Q: The target is a HigA family addiction module antidote protein from Bacteroidota.

Target sequence: MKKLRNISPGEVLQEEFLKPLNISQAKISKELGITPTRISEIINGNRRISADTAVRLSAFFGNSPKFWLGLQNDYEIENELIKNSFDLKQINRLKIGDFIKF

Starting minibinder: MSEERKILKRAIYKVAGILVELVMKGDKEARELLKEFNDFVDDLDGMSVEEALEYVKEMEKELEQ

Backbone model:
Amino acid sequence: MKKLRNISPGEVLQEEFLKPLNISQAKISKELGITPTRISEIINGNRRISADTAVRLSAFFGNSPKFWLGLQNDYEIENELIKNSFDLKQINRLKIGDFIKF
Amino acid sequence: MSEERKILKRAIYKVAGILVELVMKGDKEARELLKEFNDFVDDLDGMSVEEALEYVKEMEKELEQ
Repeated sequence: MKKLRNISPGEVLQEEFLKPLNISQAKISKELGITPTRISEIINGNRRISADTAVRLSAFFGNSPKFWLGLQNDYEIENELIKNSFDLKQINRLKIGDFIKF
Repeated sequence: MSEERKILKRAIYKVAGILVELVMKGDKEARELLKEFNDFVDDLDGMSVEEALEYVKEMEKELEQ
């Protein structure tokens, strides 16, 4: 079974919201009060969705701001797990006994 | 992230888009469903993957009507 790839917030915005609703990047930029450059960078995966952008997207689409921020957080966490798997394996889980010394 | 959690997330993204589209088209039932779905999304951290998958599958069934 093939693993699902890590889908970016910009891809979700484009594929699940803008395309089905026939909303251009120019239109959503105007509606959100965000520059077209910022919107294109988000869609291309070159800029994260900030809390400010998440609230604006929520105001426009009517879904939760935590949808947008959660999507961004999950994307970043998965990327870090993939990128740093060897370094992360070197981190020892906290053990209370290890820090209590007499 | 587990494959089950990735499947859950993909389903959540799809359902969100469908609900928003239906609301934009004036579907009054979809407005209430979107409010309920927003609460589900806000509470995800407190749910098991199994509980969340069950909820999303139920929502998908309602949207097929």

A: Every structure and binding outcome described here is computed, and none has been measured.

Q: What does E3S+V41I do to the starting binder?

A: The variant is expected to be a stronger binder and becomes the baseline. On the binder's second helix, V41 meets only the target's F67, whereas the larger isoleucine also reaches S64 and K66. On the first helix, serine gives up E3's contact with target K3 and its hydrogen bond to the L4 backbone. Fuller packing at 41 plausibly explains the gain, though the two mutations are not separated.

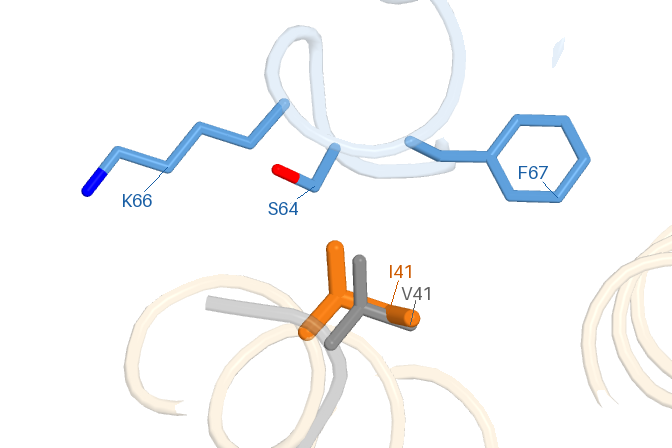
V41I beside target S64, K66 and F67, with the old side chain gray, the new one orange and target residues blue. Dashes in these pictures mark polar contacts in a single prediction; a bond that most other predictions lack is treated as absent in the text.

Q: How about K6R, in the first helix?

A: It scores level with the baseline, so lysine stays. Arginine keeps the salt bridge to target E78 but no longer rests against L4. Either positive side chain seems able to serve that acidic partner.

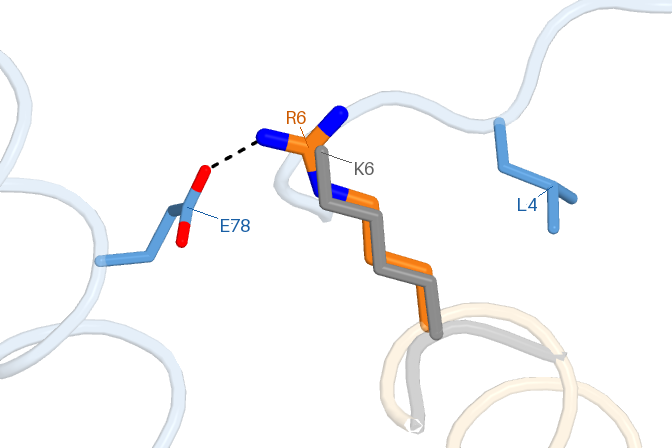
K6R with target L4 and E78.

Q: And M1I+A16Y?

A: This is a much poorer predicted binder. The N-terminal residue trades target L81 for D74 and E78. In the first helix, A16 sits against target F67, and tyrosine adds F17, N63 and a hydrogen bond to the S64 backbone, while binder V20 loses F17. The new contacts do not explain the drop, although the bulky ring may crowd a space suited to something shorter.

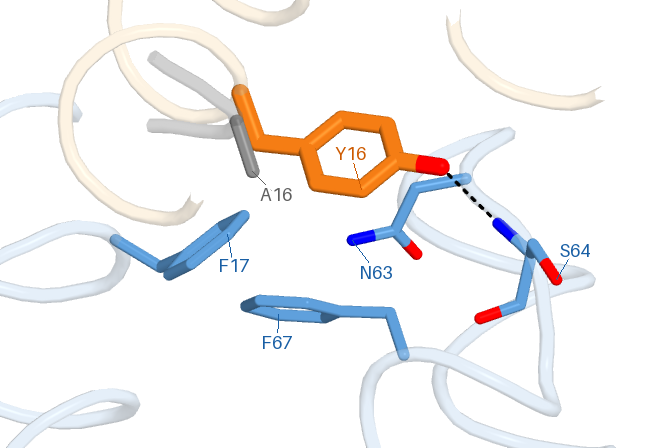
A16Y with target F17, N63, S64 and F67.

Q: What happens with I7V+N38S?

A: It scores far below the baseline, and no reliable binding arrangement emerges. Binder I7 only grazes target L4, but N38, on the second helix, lies along the target's G62, N63 and S64 loop and hydrogen bonds to the backbone of G62 and S64. Serine is probably too short to replace that amide, though I7V could contribute too.

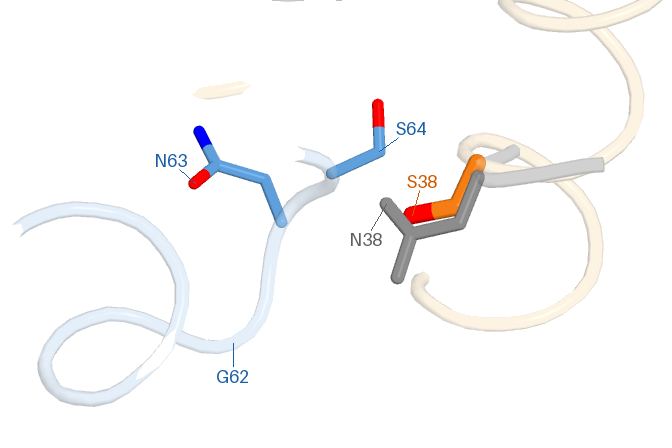
N38S with target G62, N63 and S64.

Q: What does Y13D do?

A: A far weaker binder is expected, with no dependable placement on the target. Y13, in the middle of the first helix, lies against target I7, V12, E16 and F67. Aspartate removes the ring and would put a negative charge into a largely nonpolar patch, close to another acid, which is a likely cause.

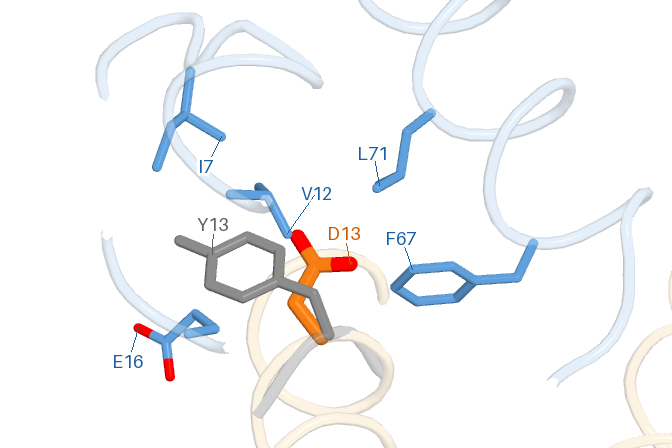
Y13D laid onto the earlier design's pose, with target I7, V12, E16, F67 and L71.

Q: And Y13L at the same position?

A: This also scores far below the baseline. Leucine keeps target V12 and F67 and gains L71, but loses I7 and E16. Nearby, binder K9 lets go of target L71 and D74, and binder K14 stops packing against E16. A hydrophobic side chain alone is apparently not enough here.

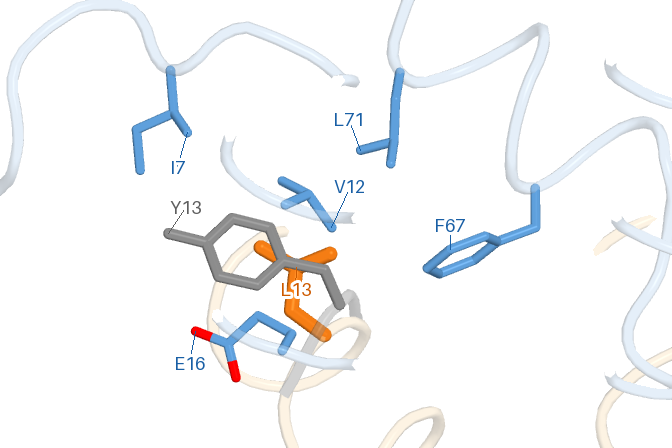
Y13L with target I7, V12, E16, F67 and L71.

Q: What about Y13F+K14R?

A: Predicted binding is about unchanged, and neither mutation is kept. Phenylalanine meets the same four target residues as tyrosine, suggesting that the hydroxyl adds little. Arginine loses K14's salt bridge to target E16 and only brushes that residue, with no evident net cost.

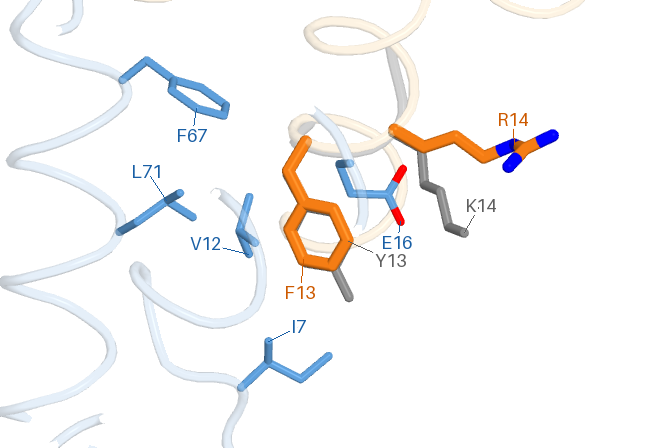
Y13F+K14R with target I7, V12, E16, F67 and L71.

Q: How does Y13I fare?

A: It is a better predicted binder and becomes the baseline. Isoleucine keeps target V12, E16 and F67 and exchanges I7 for L71. Binder R10 picks up target I7 and hydrogen bonds to the R5 backbone, while binder K14 loses its salt bridge. Since leucine has the same size, shape probably makes the difference: isoleucine branches closer to the backbone and may fit this patch more snugly.

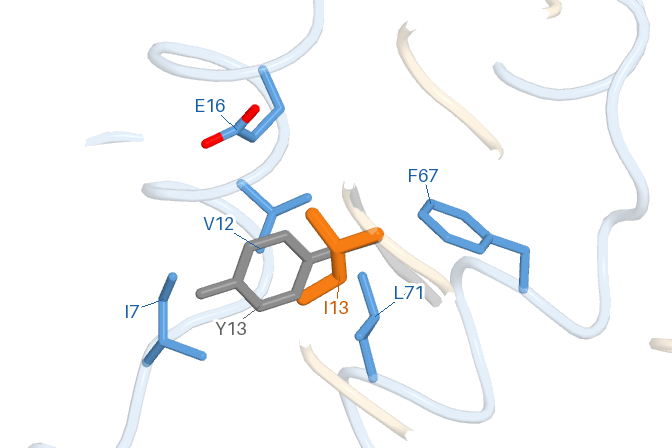
Y13I with target I7, V12, E16, F67 and L71.

Q: What comes of V20S+I41M?

A: The pair is expected to be a weaker binder. V20, further along the first helix, sits against target F17 and F61, and the small polar serine keeps only F17. Methionine at 41 retains target F67 but loses S64 and K66, and binder I13 slips off F67. Both substitutions thin the packing, so either could be responsible.

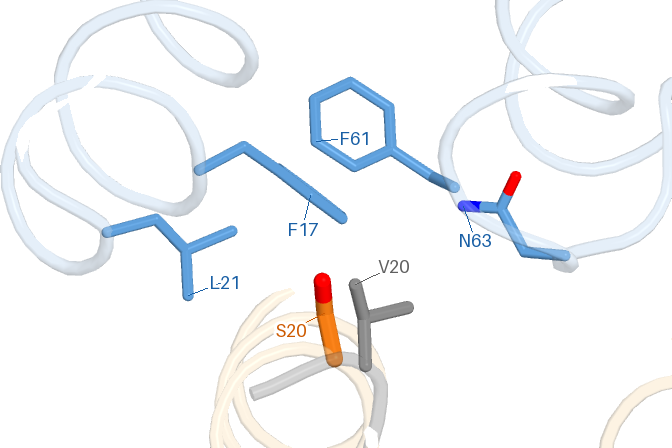
V20S with target F17, L21, F61 and N63.

Q: And L34V+N38A, both on the second helix?

A: That variant scores below the baseline. L34 covers target G62 and N63, while the shorter valine just grazes G62. Alanine cannot make N38's two hydrogen bonds to the target backbone. Binder I13, V20 and E21 lose contacts too, so a looser hold on this loop may unsettle the first helix.

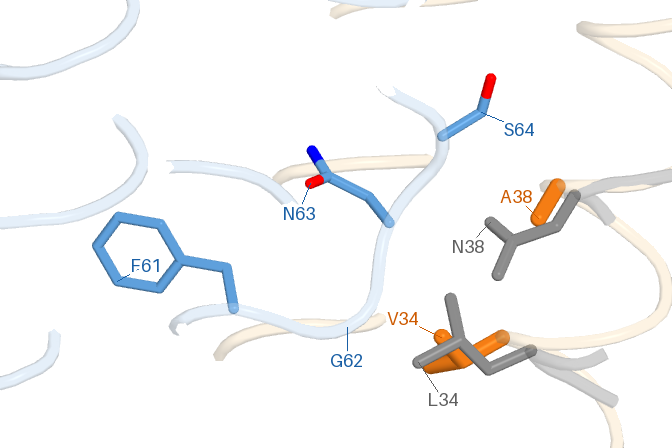
L34V+N38A with target F61, G62, N63 and S64.

Q: What is the effect of I13F+G17E?

A: Predicted binding is much weaker. Phenylalanine regains target I7 but gives up L71, much like the earlier tyrosine. Binder G17 scarcely meets target E16 and F17, whereas glutamate presses against both and reaches P20. Placing an acid beside E16 may be costly, as may giving up isoleucine, but their shares cannot be separated.

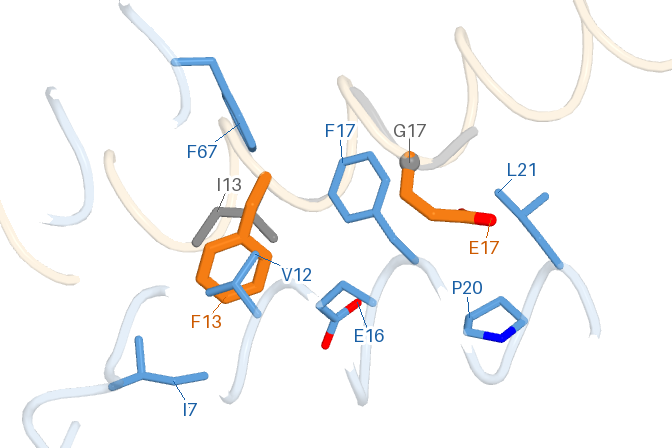
I13F+G17E with target I7, V12, E16, F17, P20, L21 and F67.

Q: How about L34D+N38S?

A: It is a poorer predicted binder. Aspartate and serine only skim the target's G62 to S64 loop, and the two backbone hydrogen bonds disappear. Binder I13 again loses target F67, and V20 loses F61. A binding arrangement does survive here, so N38S alone may not account for the larger drop with I7V+N38S.

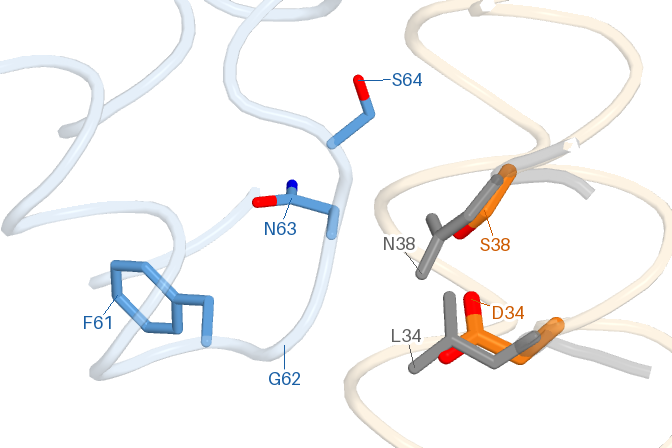
L34D+N38S with target F61, G62, N63 and S64.

Q: What does I12W+I13R give?

A: It scores far below the baseline, with no trustworthy model of the complex. Both binder isoleucines lean on target F67, and I13 also meets V12, E16 and L71. Tryptophan adds considerable bulk and arginine brings a charge to this mostly nonpolar surface, and either might disrupt the fit.

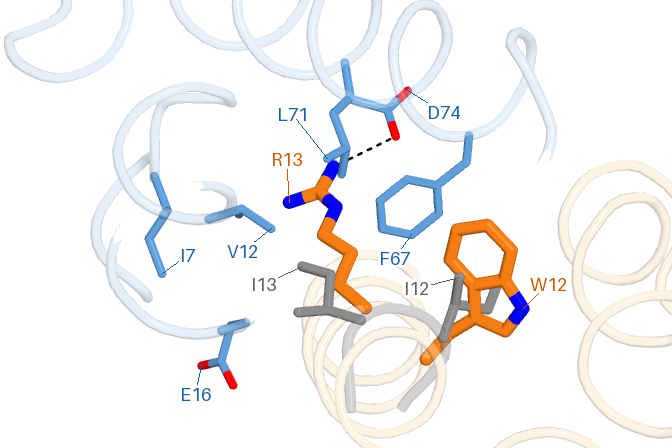
I12W+I13R with target I7, V12, E16, F67, L71 and D74.

Q: And M1F+R10Q?

A: The variant scores about the same as the baseline and is not adopted. Phenylalanine extends the N-terminal contact from target D74 to I77 and E78. Glutamine gives up R10's hydrogen bond to the target R5 backbone and its contact with I7. These changes may offset each other, or both may matter little.

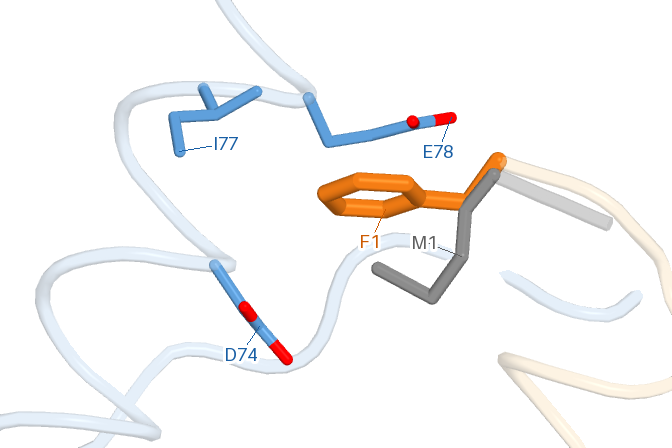
M1F with target D74, I77 and E78.

Q: What happens with N38Y+D42T?

A: A much weaker binder is expected, and its position on the target is uncertain. Binder N38 bonds to the target's loop backbone, and D42, one turn along, hydrogen bonds to target S64 and, through a backbone contact, K66. A large ring and a shorter, uncharged threonine probably cannot reproduce this closely spaced polar network.

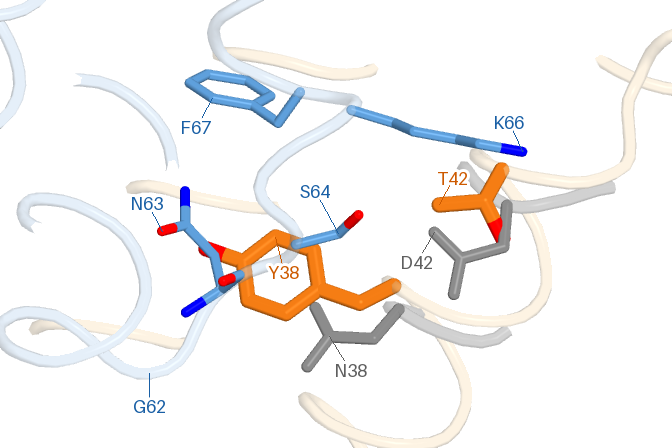
N38Y+D42T laid onto the earlier design's pose, with target G62, N63, S64, K66 and F67.

Q: How does M1F+L34F compare?

A: It is an equally good predicted binder, roughly, and the baseline stands. Binder F1 again spreads over target D74, I77 and E78. F34 covers target G62 and N63 as leucine does, so that site seems to accept a larger nonpolar group, although binder I13, N38 and D42 each shed a contact.

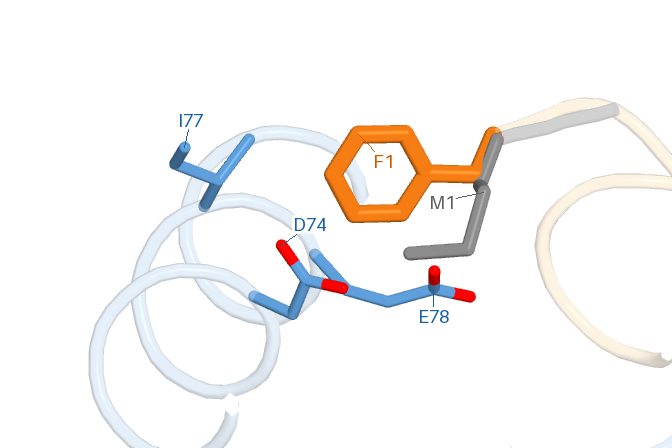
M1F with target D74, I77 and E78.

Q: What about S3M?

A: It scores on a par with the baseline, so serine remains. Binder S3 has no consistent partner, while methionine reaches target L4. That extra nonpolar contact at the interface's edge appears to be worth little.

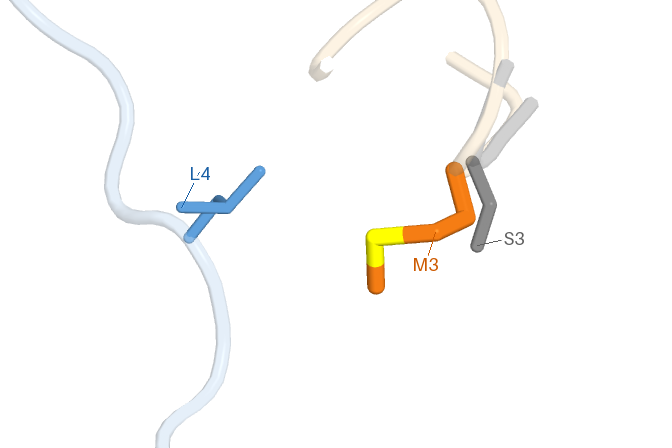
S3M with target L4.

Q: What does A16D+G17A do?

A: It is expected to be a stronger binder and becomes the baseline. Aspartate keeps alanine's contact with target F67 and adds packing and a hydrogen bond with N63. Alanine at 17 settles against target E16 and F17, which glycine hardly reaches, and binder V20 gains N63. Alanine also generally stabilizes helices better than glycine. Both modest enlargements could help, but neither is tested alone.

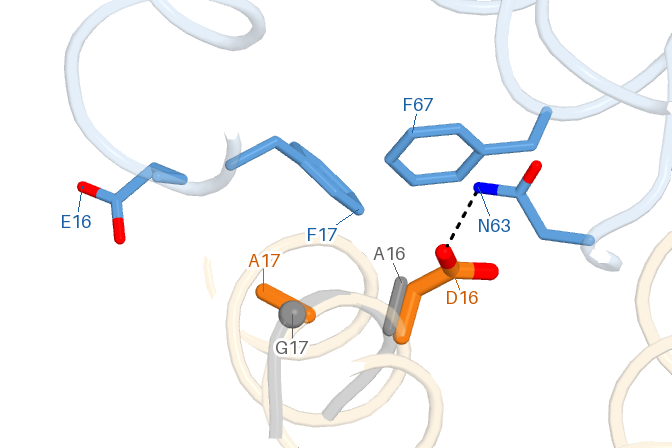
A16D+G17A with target E16, F17, N63 and F67.

Q: And M1F on its own?

A: Predicted binding stays about the same, so methionine is retained. Phenylalanine keeps target D74 and the backbone hydrogen bond with E78, and adds packing against I77 and E78. As in the paired variants, this brings no clear gain, perhaps because the chain's end is flexible.

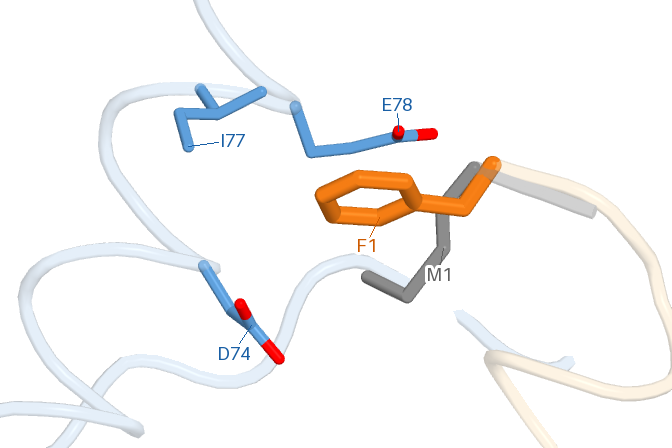
M1F with target D74, I77 and E78.

Q: Which design is best overall?

A: The one carrying E3S+Y13I+A16D+G17A+V41I. It is a far better predicted binder than the starting design, and its interface is modelled with confidence.

Final sequence: MSSERKILKRAIIKVDAILVELVMKGDKEARELLKEFNDFIDDLDGMSVEEALEYVKEMEKELEQ

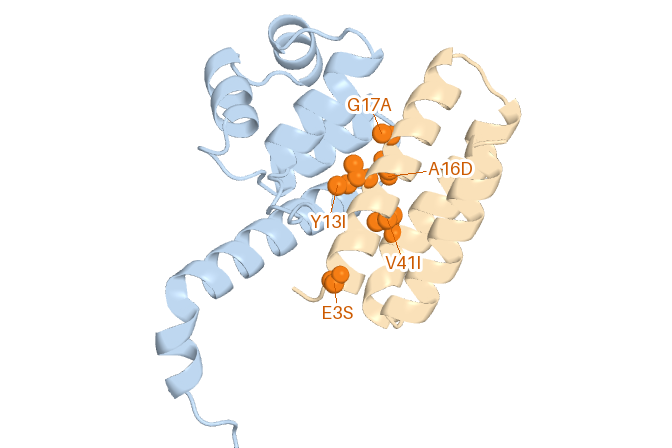
The final complex, with the target pale blue, the binder pale orange and side chains that differ from the start as orange spheres.

Q: What does this target want from a binder?

A: The predictions favor a closely fitted nonpolar core around target F67, supplied by isoleucines at binder positions 12, 13 and 41, with V20 against target F17 and F61. Position 13 is sensitive to shape: isoleucine does best, aromatic rings are workable, and leucine or aspartate does far worse. Short side chains suit binder positions 16 and 17, with aspartate bonding to target N63 and alanine against E16 and F17.

Along the target's G62 to K66 stretch, the predictions favor binder N38 and D42 for hydrogen bonds and a sizeable nonpolar residue at 34. Either lysine or arginine at binder position 6 pairs with target E78, while added bulk at 1 or 3 offers no clear benefit.

The changes to avoid, mostly judged from paired mutations, are large rings at binder positions 12, 16 or 38, a charge at 13, glutamate at 17, and shorter side chains at 20, 34 or 38.